The starting design is an antibody Fv, a heavy-chain and a light-chain variable domain, modelled against the carrier domain of nonribosomal peptide synthetase 5 from Aspergillus fumigatus. It sits across a patch of helices and loops, which both chains help to cover. Every structure and binding effect described here is computed, and none has been measured.

Target sequence: ERGLGAVESVRRGLSHVLRLPESQILPASSFRHLGGHSLAAVMLVSVLRRMGFGISVAEVLLLDTVENIAAAVVELS

Starting design: VH: QVQLQESGAEVMKPGASVKISCKATGYSISDHKIEWMKQRPGGGLEYIGEIDIEYDIIYYNEKFKGKATFTADTSSNTAYMQLSSLTSEDSAVYYCARLTWDDGYWGQGTTLTVSS VL: DIELTQSPATLSVTPGDSVSLSCRASQSIGDRLHWYQQKSHEPPRLLIKYASTLQSGIPSRFSGSGSGTDFTLSINSVETEDFGMYFCGQLLQLPLTFGGGTKLEIK

Residues are numbered sequentially along each chain, without a standard antibody scheme. The target's Arg19, in a loop, forms salt bridges with heavy-chain Glu35 and Glu50. It also makes hydrogen bonds involving the backbone with heavy-chain Leu99 and light-chain Tyr50, while heavy-chain Trp101 lies along it and the next two residues. CDR-H2 covers a helical surface that includes the target's His16, Met43, Ser46, Val47 and Arg50. Light-chain CDR-L3 reaches the target's Gly35, His37, Leu39 and Met43.

Each step makes one swap in the template, meaning the best design so far, and is judged against it.

The first step takes heavy-chain Lys33 to Tyr, and the variant is expected to be a much weaker binder. This CDR-H1 lysine rests against the target's His16, with its positive charge near the target's Arg19. Removing that like charge might seem helpful, but the tyrosine variant cannot be placed reliably on the target. Perhaps a broad, rigid ring fits poorly where a slender, flexible chain lies. The template keeps its lysine.

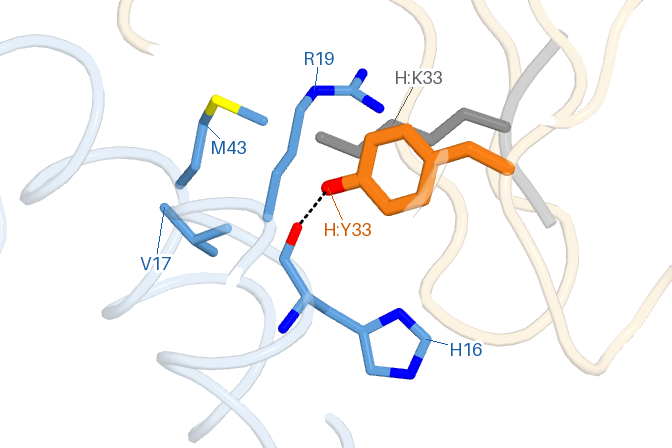
Heavy-chain Lys33 to Tyr near the target's His16, Val17, Arg19 and Met43, with the old side chain gray, the new one orange and target residues blue. Only one of the repeated predictions is pictured each time, with dashes for its possible hydrogen bonds; the discussion ignores those that don't recur across predictions.

Swapping heavy-chain Glu35 to Trp is computed to be strongly unfavorable. The glutamate, also in CDR-H1, forms a salt bridge with the target's Arg19, and with tryptophan no dependable binding arrangement emerges. The swap removes a complementary charge and adds considerable bulk, so either could be responsible. Glu35 stays.

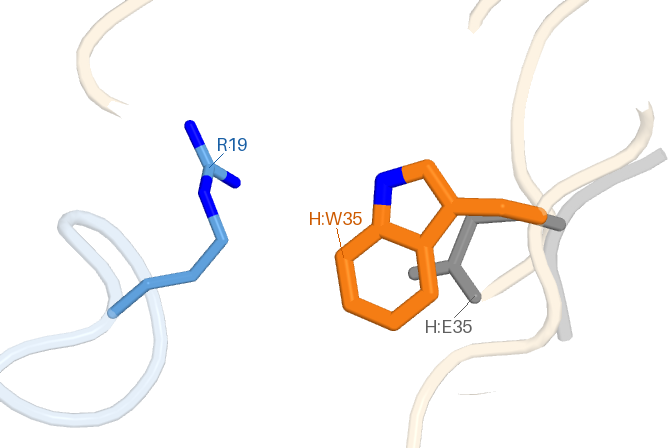
Heavy-chain Glu35 to Trp, shown with the target's Arg19.

With light-chain Leu96 to Phe, the design ranks higher. The leucine in CDR-L3 only grazes the target's Arg19, whereas phenylalanine sits firmly against it. An aromatic face suits arginine because it can lie along the flat guanidinium group or the aliphatic stem, and fuller packing is the likely source of the gain. This variant becomes the template.

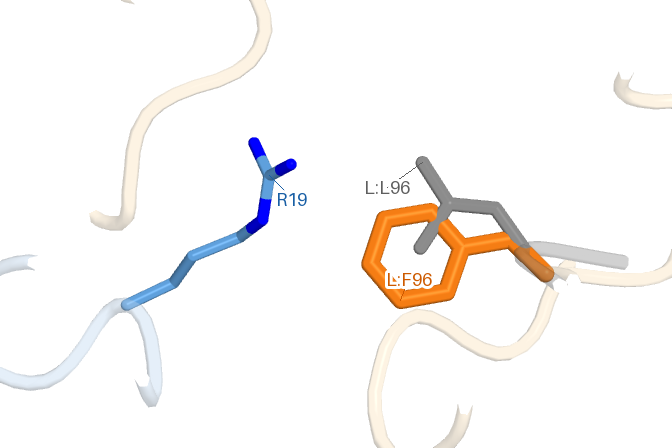
Light-chain Leu96 to Phe, shown with the target's Arg19.

Changing heavy-chain Tyr55 to Lys gives a design that ranks far lower. The CDR-H2 tyrosine lies against the target's His16, Val47 and Arg50, and the lysine variant has no trustworthy modelled position. Lysine gives up the ring's broad surface and would bring a positive charge toward that arginine, both plausible costs. The swap is dropped.

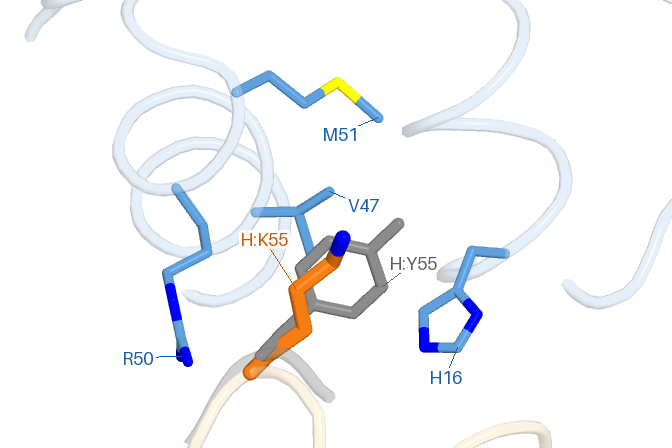
Heavy-chain Tyr55 to Lys, with the variant laid onto the earlier design's pose beside the target's His16, Val47, Arg50 and Met51.

At the same position, heavy-chain Tyr55 to Phe is computed to be roughly neutral. Phenylalanine keeps the contacts with the target's His16, Val47 and Arg50. Since the two side chains differ only by a hydroxyl, the ring appears to do the work here. With no clear gain, the template retains tyrosine.

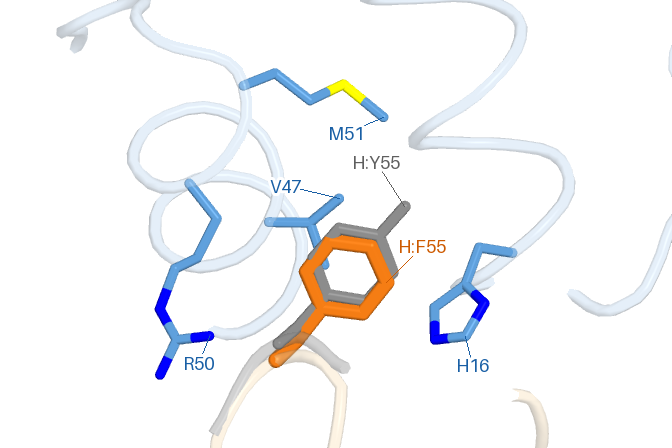
Heavy-chain Tyr55 to Phe among the target's His16, Val47, Arg50 and Met51.

The ranking is about the same after heavy-chain Leu99 to Met. This CDR-H3 residue hydrogen-bonds to the target's Arg19 through its own backbone, and methionine does likewise. A main-chain interaction can survive a conservative change of side chain, which probably explains the tolerance. Leu99 remains.

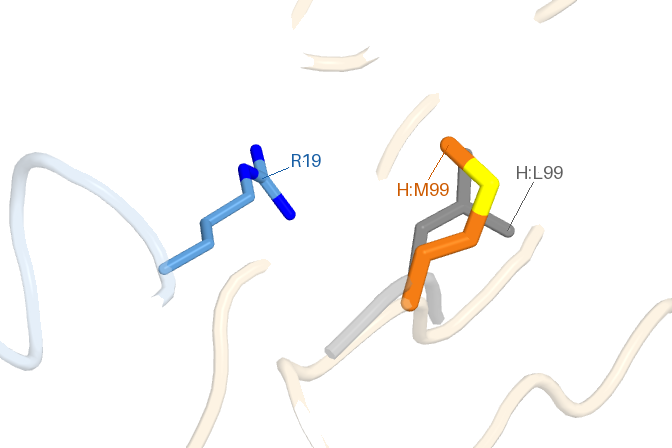
Heavy-chain Leu99 to Met, shown with the target's Arg19.

Replacing heavy-chain Lys33 with Arg is expected to make a stronger binder. In the current template, lysine lies against the target's His16 and hydrogen-bonds to its backbone. Arginine preserves both interactions, adds a hydrogen bond to the histidine side chain, and comes into contact with the target's Arg19. The like charges are still close together. It seems that the extra bonding and packing of the guanidinium group matter more, and nearby binder carboxylates may soften the repulsion. Arg33 joins light-chain Phe96 in the template.

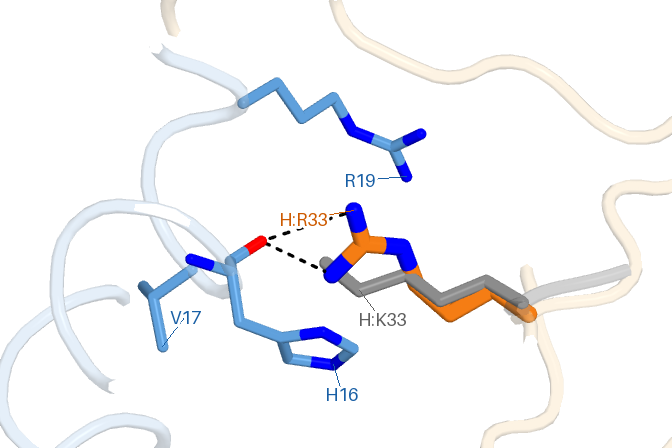
Heavy-chain Lys33 to Arg beside the target's His16, Val17 and Arg19.

Taking heavy-chain Arg33 to Thr is computed to be highly unfavorable. Arginine supplies hydrogen bonds to the target's His16 and contact with its Arg19, while the threonine variant finds no convincing placement. Threonine is probably too short to do the same job. Taken with the tyrosine result, this suggests a need for a long, flexible hydrogen-bond donor, possibly with its positive charge as well. Arginine is retained.

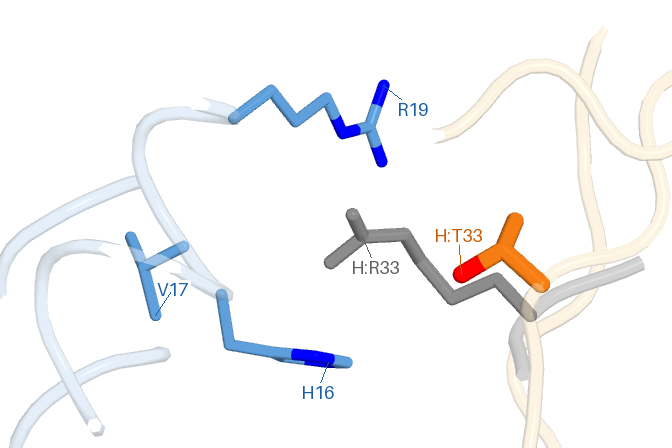
Heavy-chain Arg33 to Thr beside the target's His16, Val17 and Arg19.

A charge reversal, light-chain Arg32 to Glu, is expected to yield a far weaker binder. The CDR-L1 arginine leans on the target's Leu20 and hydrogen-bonds to the backbone of its Leu34. With glutamate, the arrangement of the complex becomes uncertain. A backbone carbonyl needs a donor, which a charged glutamate cannot provide, and the shorter chain may also lose the packing. The template is unchanged.

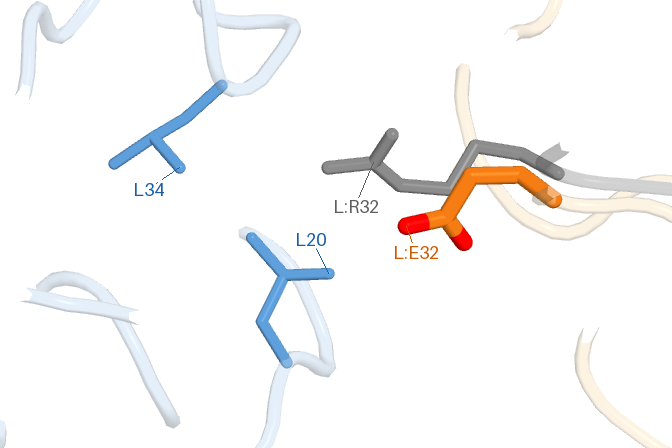
Light-chain Arg32 to Glu near the target's Leu20 and Leu34.

The variant with heavy-chain Tyr55 to Glu ranks much lower. Glutamate forms a salt bridge with the target's Arg50, hydrogen-bonds to its Ser46 and touches its Ser46 and Val47, but loses tyrosine's contact with its His16. Other residues adjust too, and heavy-chain Glu54 now rests against the target's Arg50. Heavy-chain Arg33 gives up its side-chain hydrogen bond to the target's His16 and its packing with His16 and Arg19, gaining contact and a backbone hydrogen bond with the target's Val17.

The new salt bridge evidently does not repay these changes. Both charged replacements at position 55 fare badly while phenylalanine is tolerated, suggesting that the ring helps seat this part of the interface. Tyr55 stays.

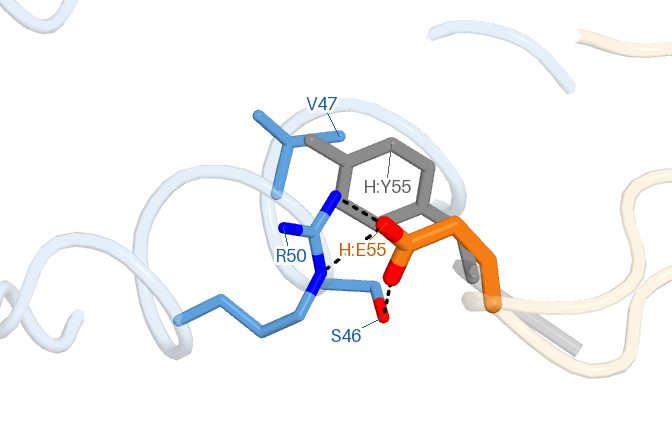
Heavy-chain Tyr55 to Glu, with the old binder laid onto the new pose beside the target's Ser46, Val47 and Arg50.

Shortening heavy-chain Glu54 to Asp is computed to be unfavorable. Both residues use their backbone to hydrogen-bond to the target's Arg50, and aspartate adds a salt bridge to it. These contacts do not account for the decline, so an added ion pair cannot simply be assumed to help. Glutamate is kept.

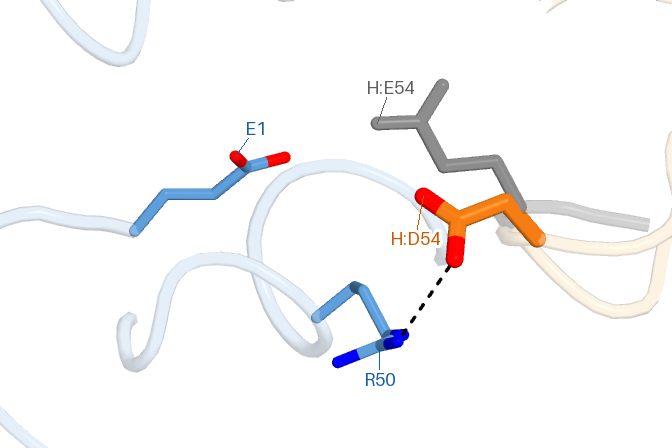
Heavy-chain Glu54 to Asp, shown with the target's Glu1 and Arg50.

Heavy-chain Asp56 to Phe leaves the expected binding essentially unchanged. Although this CDR-H2 aspartate pairs with the target's Arg50 in the starting model, it has no consistent target contact in the current template. Phenylalanine settles against that arginine without a clear benefit, perhaps because the position is peripheral. The swap is not carried forward.

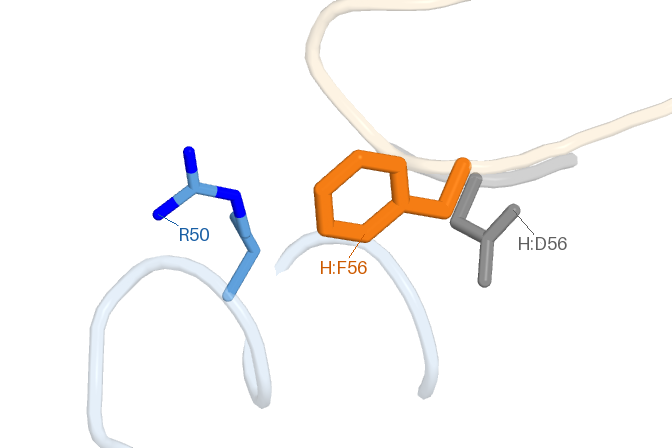
Heavy-chain Asp56 to Phe, shown with the target's Arg50.

For heavy-chain Asp52 to Asn, the prediction is a much weaker binder. The two side chains are nearly the same size, and each hydrogen-bonds to the target's His16, so the contacts leave the large drop unexplained. One possibility is that the negative charge strengthens that bond or balances heavy-chain Arg33, which meets the same histidine. Asp52 stays in the template.

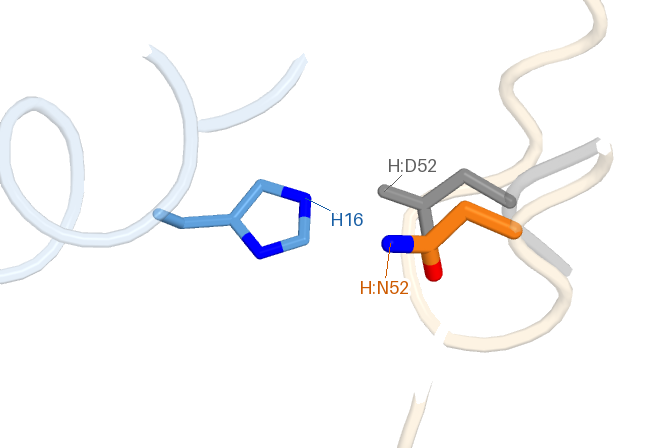
Heavy-chain Asp52 to Asn, shown with the target's His16.

In CDR-L2, light-chain Tyr50 to His ranks about level with the template. Tyrosine hydrogen-bonds to the backbone of the target's Arg19, whereas the shorter histidine loses that bond and just brushes the target's Leu20. The bond therefore seems to contribute little overall, perhaps because water can take its place. Tyrosine is retained.

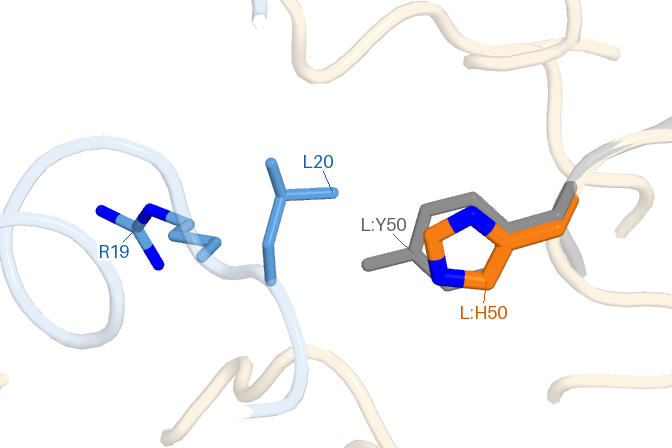
Light-chain Tyr50 to His near the target's Arg19 and Leu20.

Enlarging heavy-chain Ile57 to Phe is computed to be unfavorable. Isoleucine, in CDR-H2, fits against the target's Met43 and Ser46 on a helix. Phenylalanine keeps only the methionine contact, and light-chain Leu94 loses its own contact with that methionine. The larger ring appears to disturb a surface shared by the two chains, so Ile57 remains.

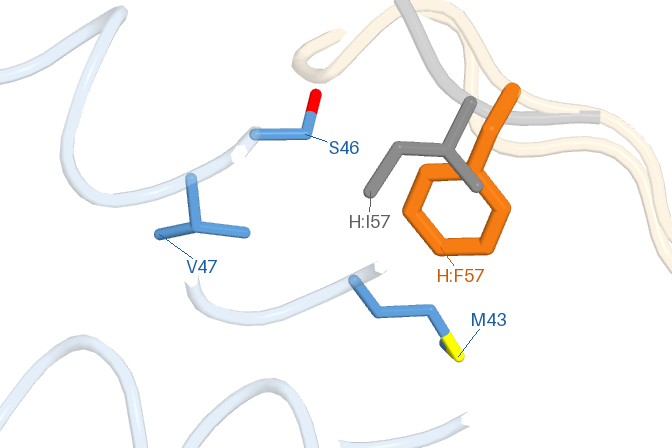
Heavy-chain Ile57 to Phe beside the target's Met43, Ser46 and Val47.

With heavy-chain Ile53 to Asp, the design ranks lower. Either residue has only a glancing contact with the target's Arg50, so the interface offers no clear explanation. An effect on the shape of CDR-H2 itself is possible. The template keeps isoleucine.

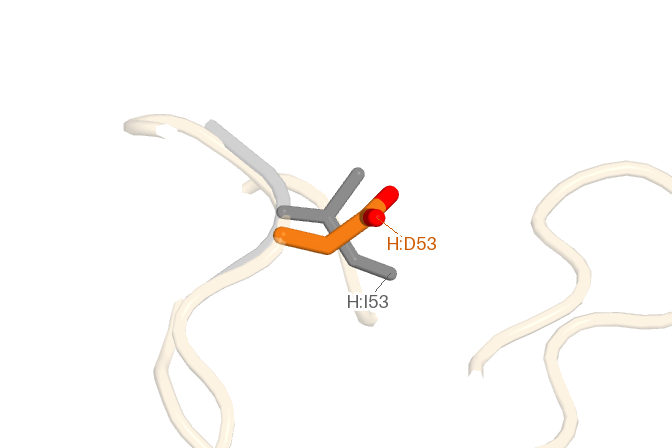
Heavy-chain Ile53 to Asp, with no target residue near enough to be drawn.

The best design overall carries two swaps, light-chain Leu96 to Phe and heavy-chain Lys33 to Arg. It is expected to be a much stronger binder than the starting design, although confidence in its modelled interface is only moderate.

Final design: VH: QVQLQESGAEVMKPGASVKISCKATGYSISDHRIEWMKQRPGGGLEYIGEIDIEYDIIYYNEKFKGKATFTADTSSNTAYMQLSSLTSEDSAVYYCARLTWDDGYWGQGTTLTVSS VL: DIELTQSPATLSVTPGDSVSLSCRASQSIGDRLHWYQQKSHEPPRLLIKYASTLQSGIPSRFSGSGSGTDFTLSINSVETEDFGMYFCGQLLQLPFTFGGGTKLEIK

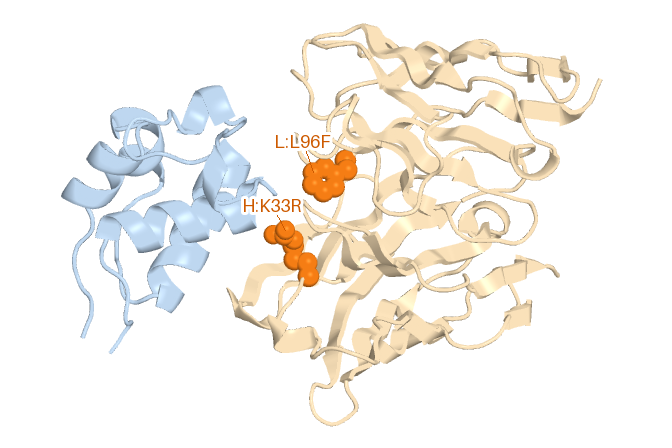
The whole final complex, with the target pale blue, the binder pale orange and the side chains that differ from the start as orange spheres.

The predictions favor a binder built around the target's Arg19 and His16. Around Arg19, they favor an acid at heavy-chain 35 and an aromatic ring at light-chain 96, alongside heavy-chain Glu50 and Trp101, whose contacts persist but are untested by swaps. At His16, they prefer arginine at heavy-chain 33 and a charged aspartate at heavy-chain 52. The target's helical surface is best served by tyrosine or phenylalanine at heavy-chain 55 and a compact aliphatic side chain at heavy-chain 57. Its Leu20 and the backbone of its Leu34 suit a long donor such as arginine at light-chain 32.

Heavy-chain 56 and 99 and light-chain 50 tolerate the swaps tried, without a computed gain. The predictions argue against tyrosine or threonine at heavy-chain 33, tryptophan at heavy-chain 35, asparagine at heavy-chain 52, a charge at heavy-chain 55, a bulky ring at heavy-chain 57 and an acid at light-chain 32. They also discourage chasing the target's Arg50 with new acids, since those placed at heavy-chain 53, 54 and 55 all rank lower, even where a salt bridge forms.